Interviewer: Which surface does this nanobody cover on its target, a YafQ family toxin from an Enterococcus type II toxin-antitoxin system?

The target: MGKMVQVPTTQFKKDIKRLNKSGRYQLGKLKIAMDLIAANEPLPAKYVNHKLVGYENRWDCHIEGDWLLLYELDPTNDRVYWIRSGTHSDIFR

The starting nanobody: QVQLVESGGGLVQAGGSLRLSCAASGSILSIYLVGWYRQAPGKQRELVAAINSDGDTGYADSVKGRFTLSRDNAKNTVYLQMNSLKPEDTAVYYCNVRSKGKYWGQGTQVTVSS

Predicted structure:
């Protein structure tokens, strides 16, 4: 049960650039959440991750307020895929 | 083998401060994540604060603005400065270190009286 390989998607990388440019987000909070998920460590109770209906292993995690991290777990290959980050309307519209 | 020593717990009045220490012994070549967790009686263990190798920090909402993590790489030690303590901060506090392996301390009691 070692550290999972973190695999960002192209869209996730674009999301990070957008969040960083806005200046409204402390990206270190996102980075810590990503590291905790990849290490299979508990998250704070208020940031409890939720499995998405209709997906085999896709989850969201609340970083703070309306700031979400959308990811998919592949435990067979010890990988986590970073899909999206942003507001609910940014991710699900 | 890595051994962790937690210290700094104790009894303190509400509004007071404590500084917890988590010192790792031995050669820790790649500590990439350190977390402080707490567990109150009858509750599940919860993350309080974490710091990664880049110095990024994250805090539970209940402690944000009151607790500050820092690290001293020369001493292989992570500190949790706890200010403005409240009775609801009363718990056993545990240090978790991720490097090549996963290591937990034995816990240190923090009790905040009203």
């Amino acid at each position: 049960m070692g550290k999972m390989v973190q695999v960002p998607t192209t869209q996730f990388k674009k999301d990070i650039k957008r969040l960083n440019k806005s200046g409204r987000y402390q990206l270190g909070k996102l980075k810590i959440a990503m590291d905790l998920i990849a290490a299979n460590e508990p998250l704070p109770a208020k940031y409890v991750n939720h499995k998405l209906v209709g997906y085999e292993n896709r989850w969201d995690c609340h970083i703070e307020g309306d700031w979400l991290l959308l990811y998919e777990l592949d435990p067979t290959n010890d990988r986590v895929y970073w899909i999206r980050s942003g507001t609910h309307s940014d991710i699900f519209r | 083998q890595v051994q962790l020593v937690e210290s700094g717990g104790g009894l303190v009045q509400a509004g007071g401060s404590l500084r917890l220490s988590c010192a790792a012994s031995g050669s820790i070549l790649s500590i990439y994540l350190v977390g402080w967790y707490r567990q109150a009686p009858g509750k599940q263990r919860e993350l309080v604060a974490a710091i990664n190798s880049d110095g990024d920090t994250g805090y539970a909402d209940s402690v944000k603005g009151r607790f500050t993590l820092s690290r001293d790489n020369a001493k292989n030690t992570v500190y949790l400065q706890m200010n403005s303590l409240k009775p609801e901060d009363t718990a056993v506090y545990y240090c978790n270190v991720r490097s090549k392996g996963k290591y937990w301390g034995q816990g240190t009691q923090v009790t905040v009286s009203s």

Designer: It covers a helical face running from target G28 to A39, plus the neighbouring E41, P44 and K46. Binder L33 lies against target D35 and L36, binder N52 hydrogen bonds to D35, and binder R98 and K102 form salt bridges with E41. Numbering is sequential, not an antibody scheme. All structures and outcomes here are computed, not measured.

Interviewer: Is N96->T deleterious to binding?

Designer: No, it is predicted to help, and it becomes the template, the best design so far on which replacements are made. This CDR3 asparagine only grazes target E41, and threonine has no steady contact. Binder K102 gains packing against E41, while binder K64 loses a salt bridge to target E64. Any benefit seems indirect.

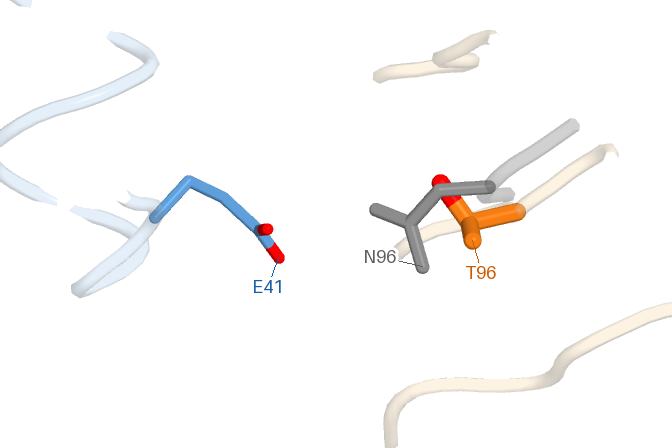
N96->T near target E41, with the old side chain gray, the new one orange and the target blue. In every panel, a dashed line is a polar contact in that particular model; some don't hold up in repeat predictions, and the text doesn't count them.

Interviewer: After L33->D/K100->R, how well does it bind?

Designer: Probably less well, so the template stays. The pose changes: CDR1 position 33 trades packing on target D35 and L36 for hydrogen bonds to target T10. CDR3 position 100, formerly brushing target G2, now pairs with target D74 and rests against N77. An aspartate beside D35 could be repelled, though neither replacement is isolated.

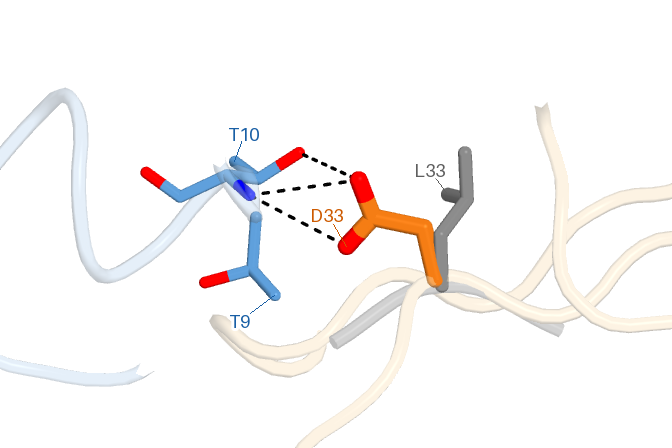
L33->D with target T9 and T10, the old binder laid onto the new pose.

Interviewer: Rate G58->L/R98->P/K100->R as a modification.

Designer: Very harmful, most likely. No reliable pose emerges. In the template, binder G58 and K100 hardly reach the target, whereas R98 bonds to the backbone of target A39 and pairs with E41. Proline can do neither and may distort CDR3, which makes it a plausible culprit.

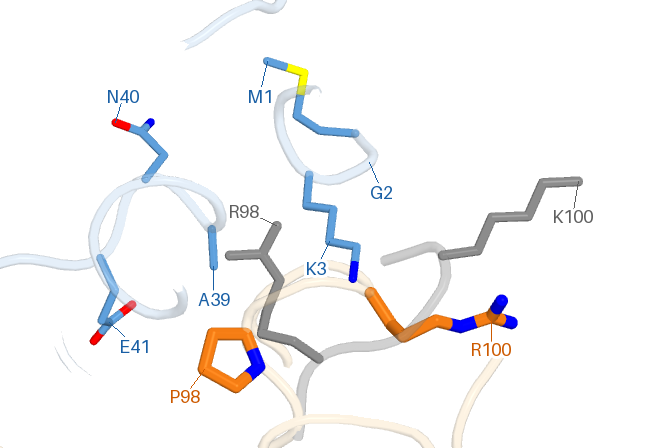
R98->P and K100->R with target G2, K3, A39 and E41.

Interviewer: Does N52->S/R98->Y hurt binding?

Designer: Yes, severely in the prediction, with no dependable placement of the binder. Serine may be too short to keep the CDR2 asparagine's hydrogen bond to target D35 and its packing on I32. Tyrosine also removes a positive charge facing target E41. This step cannot separate the two effects.

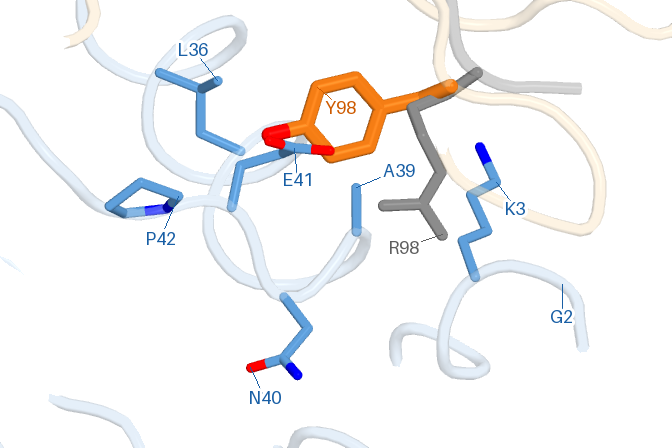
R98->Y with target A39, N40 and E41, the variant laid onto the template's pose.

Interviewer: How does it bind after D56->N/K100->Y?

Designer: Probably far less well, and the pose becomes uncertain. Binder D56 in CDR2 lies against target G28 and K31, where its negative charge may suit the lysine. Asparagine keeps the shape without the charge, while tyrosine puts a ring at the edge near target G2. Either could be responsible.

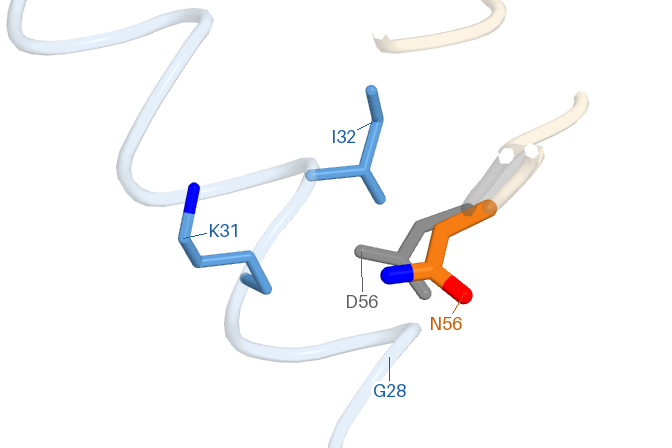
D56->N with target G28, K31 and I32, overlaid on the template's pose.

Interviewer: How would you rate N52->S/D56->L/K100->T?

Designer: Most likely very damaging. The complex has no convincing arrangement, so I can only reason from the old contacts. Two polar CDR2 residues that meet the target helix between G28 and D35 change together, possibly weakening that grip. The threonine's share is unknown.

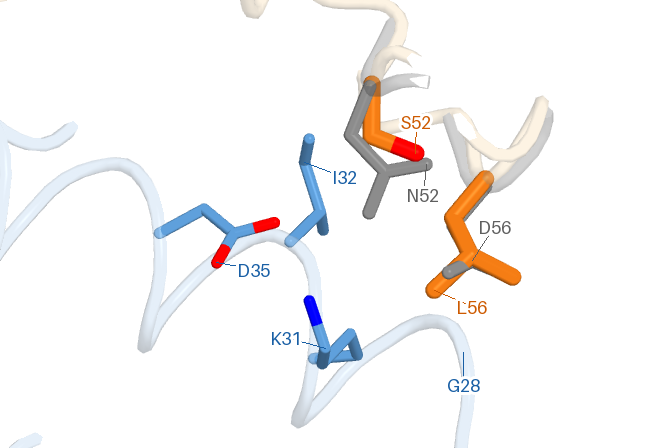
D56->L and N52->S with target G28, K31, I32 and D35, overlaid on the template's pose.

Interviewer: Is G58->L on its own deleterious?

Designer: No, it is predicted to be advantageous, and it joins the template. Glycine at this CDR2 position scarcely reaches target I32. Leucine packs against target I32, L36, P44 and Y47, apparently covering an unused hydrophobic patch, although framework residue L47 of the binder loses contact with P44. This also suggests that the earlier trouble with G58->L/R98->P/K100->R involves one or both CDR3 replacements.

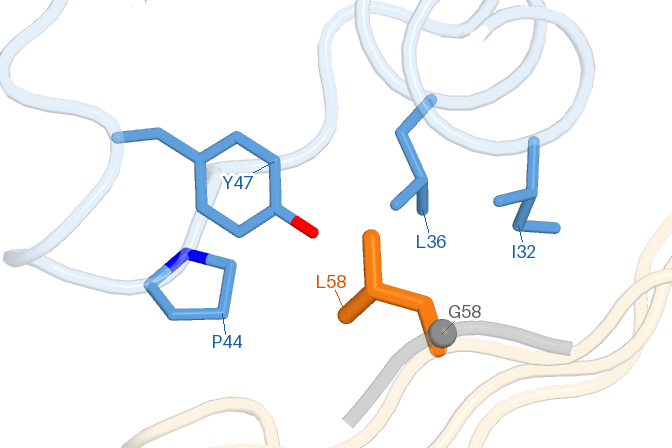
G58->L with target I32, L36, P44 and Y47.

Interviewer: After L33->I/N52->Y/D56->S, how well does it bind?

Designer: Probably much less well, with no trustworthy pose. All three original residues touch the target helix: position 33 at D35 and L36, position 52 at I32 and D35, and position 56 at G28 and I32. Altered branching, a bulky ring and a lost charge might each disturb that fit.

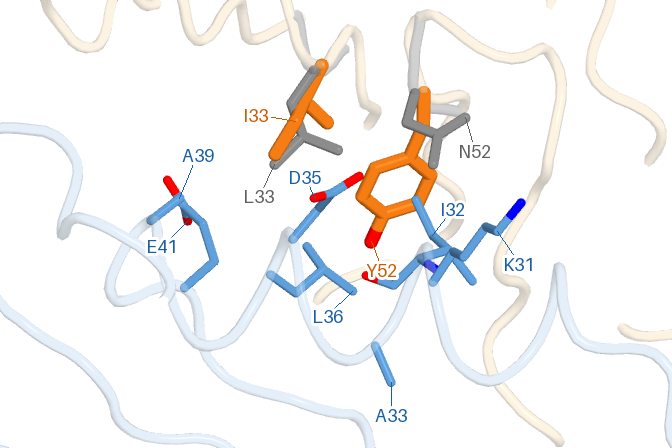
N52->Y and L33->I with target I32, D35 and L36, overlaid on the template's pose.

Interviewer: Rate D56->G/L58->G.

Designer: Strongly harmful, most likely, and no clear pose remains. Removing the leucine gives up its packing on the hydrophobic patch. But the previous template holds a pose with glycine at 58 and differs from this variant only at 56, so losing the aspartate beside target G28 appears to matter too.

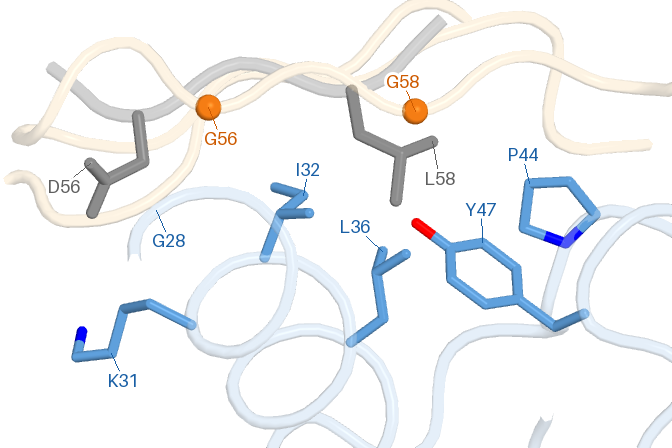
L58->G and D56->G with target G28, I32, L36, P44 and Y47.

Interviewer: Is Y32->W/R98->Y bad for binding?

Designer: No, predicted binding improves, and both enter the template. In CDR1, tryptophan keeps the contacts with target K3 and A39 and extends to D35. Tyrosine at 98 gives up the salt bridge and backbone bond, but packs against target A39 and E41 and hydrogen bonds to E41. Binder L47 also regains target P44. Neither replacement earns the credit alone, but position 98 evidently can do without a charge, which casts suspicion on N52->S in the earlier pairing.

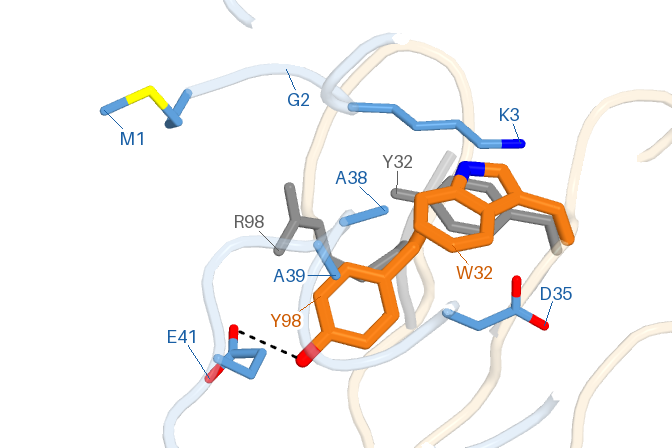
R98->Y and Y32->W with target K3, D35, A39 and E41.

Interviewer: How well does it bind with D56->F?

Designer: Probably less well than the template. Both side chains rest against target G28, so the ring finds no new partner. My inference is that a large hydrophobic group suits this spot near target K31 less than a small acidic one.

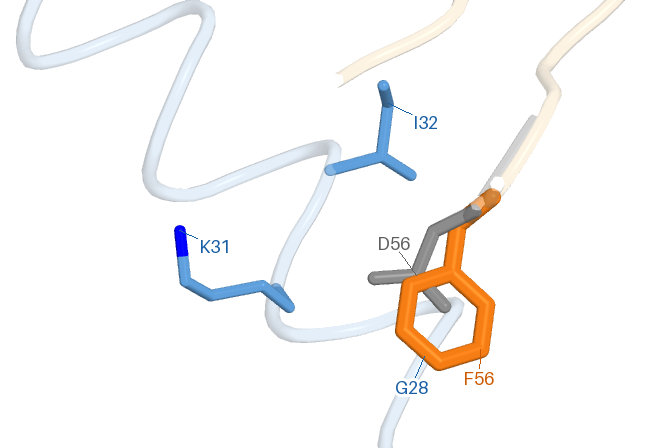
D56->F with target G28, K31 and I32.

Interviewer: What is your rating of D56->P?

Designer: Very harmful, most likely. Proline still touches target G28, but contact with target I32 passes from binder N52 to binder L33. That small shift hardly explains so large a drop. Proline may constrain the CDR2 backbone as well as removing the charge.

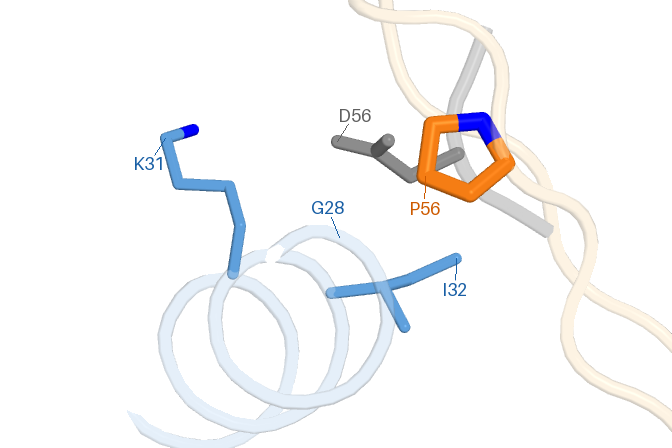
D56->P with target G28, K31 and I32.

Interviewer: Is L33->F/Y59->W/K102->L deleterious?

Designer: Yes, it is expected to be highly so, and the binder finds no settled position. Phenylalanine may crowd target D35 and L36, and leucine at 102 cannot keep the salt bridge to target E41. Binder Y59 in CDR2 only skims target K46, so its old contact says little about the tryptophan.

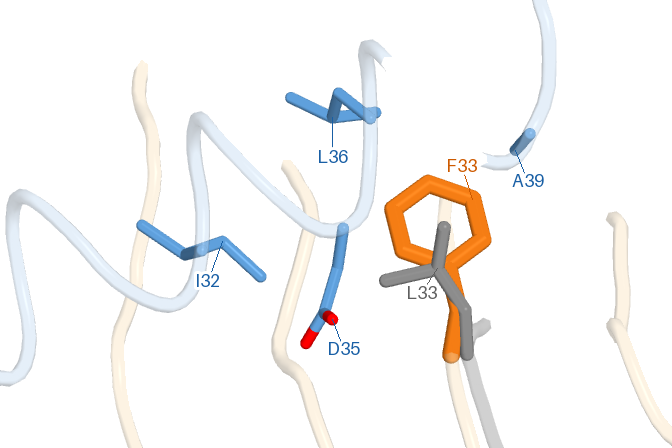
L33->F with target I32, D35, L36 and A39, overlaid on the template's pose.

Interviewer: After L33->Y alone, how does it bind?

Designer: Probably far less well. This single replacement is enough to leave the pose unresolved. Leucine sits directly against target D35 and L36, and I infer that there is too little room there for a rigid aromatic ring.

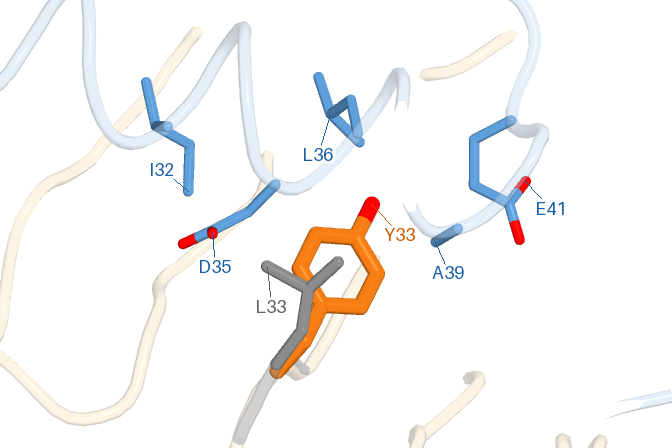
L33->Y with target I32, D35, L36, A39 and E41.

Interviewer: Rate L33->E.

Designer: Severely harmful, most likely, again without a credible pose. Glutamate would bring a negative charge beside target D35 and take a nonpolar partner away from target L36. Together with the tyrosine result, that suggests both shape and hydrophobicity matter here.

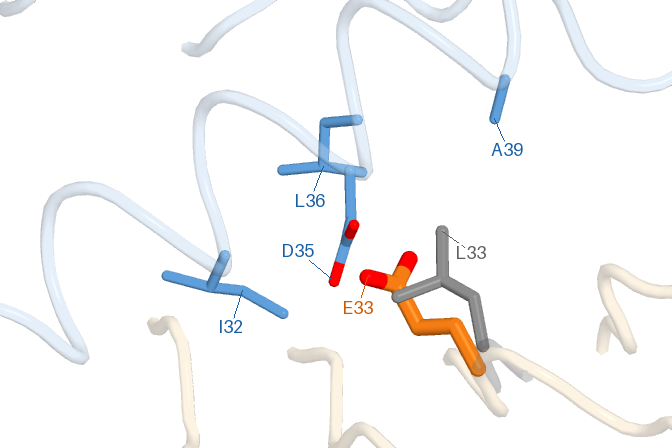
L33->E with target I32, D35, L36 and A39, overlaid on the template's pose.

Interviewer: Does A50->L impair binding?

Designer: No, it is predicted to be about neutral, and the template keeps alanine. This CDR2 residue now only brushes target I32 and L36. Leucine packs against L36, but binder L33 and L47 both lose their contact with it, so the larger side chain seems merely to displace its neighbours.

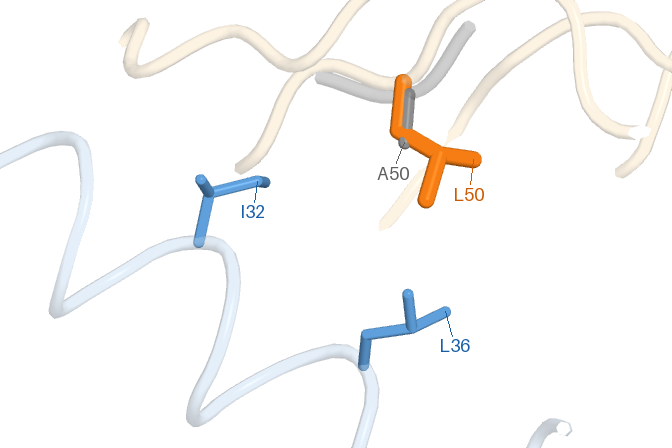
A50->L with target I32 and L36.

Interviewer: After L58->F/Y59->M/Y98->H, how well does it bind?

Designer: Probably better, and all three are kept. Phenylalanine retains the packing on target I32, P44 and Y47 and adds K46. Methionine, like the tyrosine before it, hardly meets K46. Histidine preserves the packing on target A39 and E41 and the hydrogen bond to E41. Broader coverage by the ring at 58 is a reasonable explanation, but no variant isolates it.

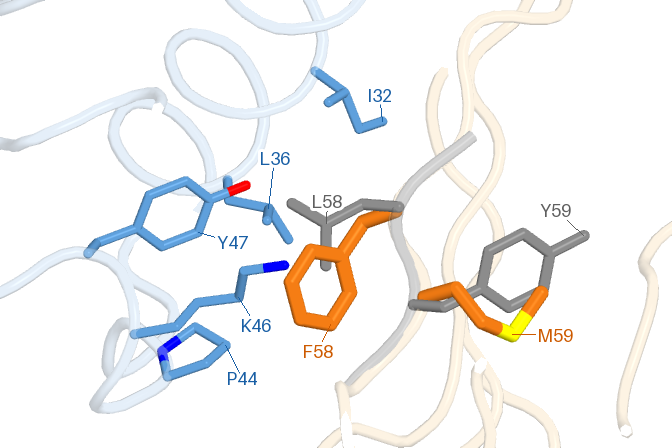
L58->F and Y59->M with target I32, L36, P44, K46 and Y47.

Interviewer: Which design comes out best overall?

Designer: That last template, which is predicted to bind far better than the start and has a confidently modelled interface. Relative to the start, it carries Y32->W/G58->F/Y59->M/N96->T/R98->H.

Its sequence: QVQLVESGGGLVQAGGSLRLSCAASGSILSIWLVGWYRQAPGKQRELVAAINSDGDTFMADSVKGRFTLSRDNAKNTVYLQMNSLKPEDTAVYYCTVHSKGKYWGQGTQVTVSS

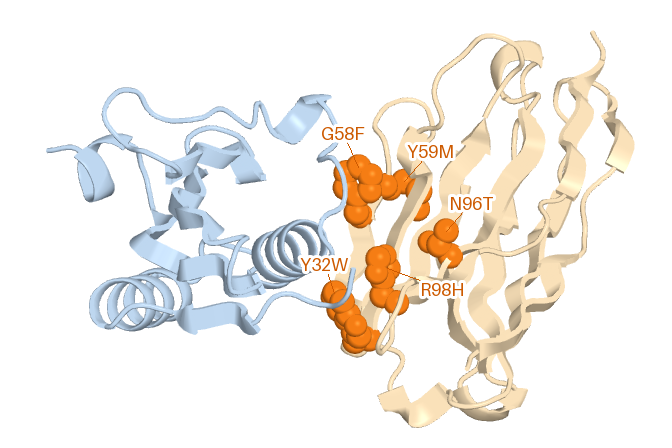
The whole final complex, with the target pale blue, the binder pale orange and side chains that differ from the start as orange spheres.

Interviewer: So what does this target want from a binder?

Designer: The predictions favor a closely fitted hydrophobic centre with polar contacts around it. Binder position 58 does well with a large nonpolar side chain, leucine or phenylalanine, over target I32, P44 and Y47. Binder L33 and L47 cover target L36, and binder W32 spans target K3, D35 and A39.

Around that centre, they favor keeping binder N52 to hydrogen bond with target D35, and binder D56 beside target G28 and K31. Target E41 is met by a hydrogen-bonding ring at binder position 98, a hydrogen bond from binder Y37 and the positive charge of binder K102, while binder D61 pairs with target K46. Threonine is preferred to asparagine at 96, though it makes no steady contact.

The predictions argue against acidic or aromatic side chains at 33, and against phenylalanine, proline or glycine at 56. Replacements at 52 and 102, and proline at 98, also look risky, although they appear only in combinations. Extra bulk seems to pay where it reaches uncovered target surface, as at 58, and to add nothing where it takes over a neighbour's contact, as at 50.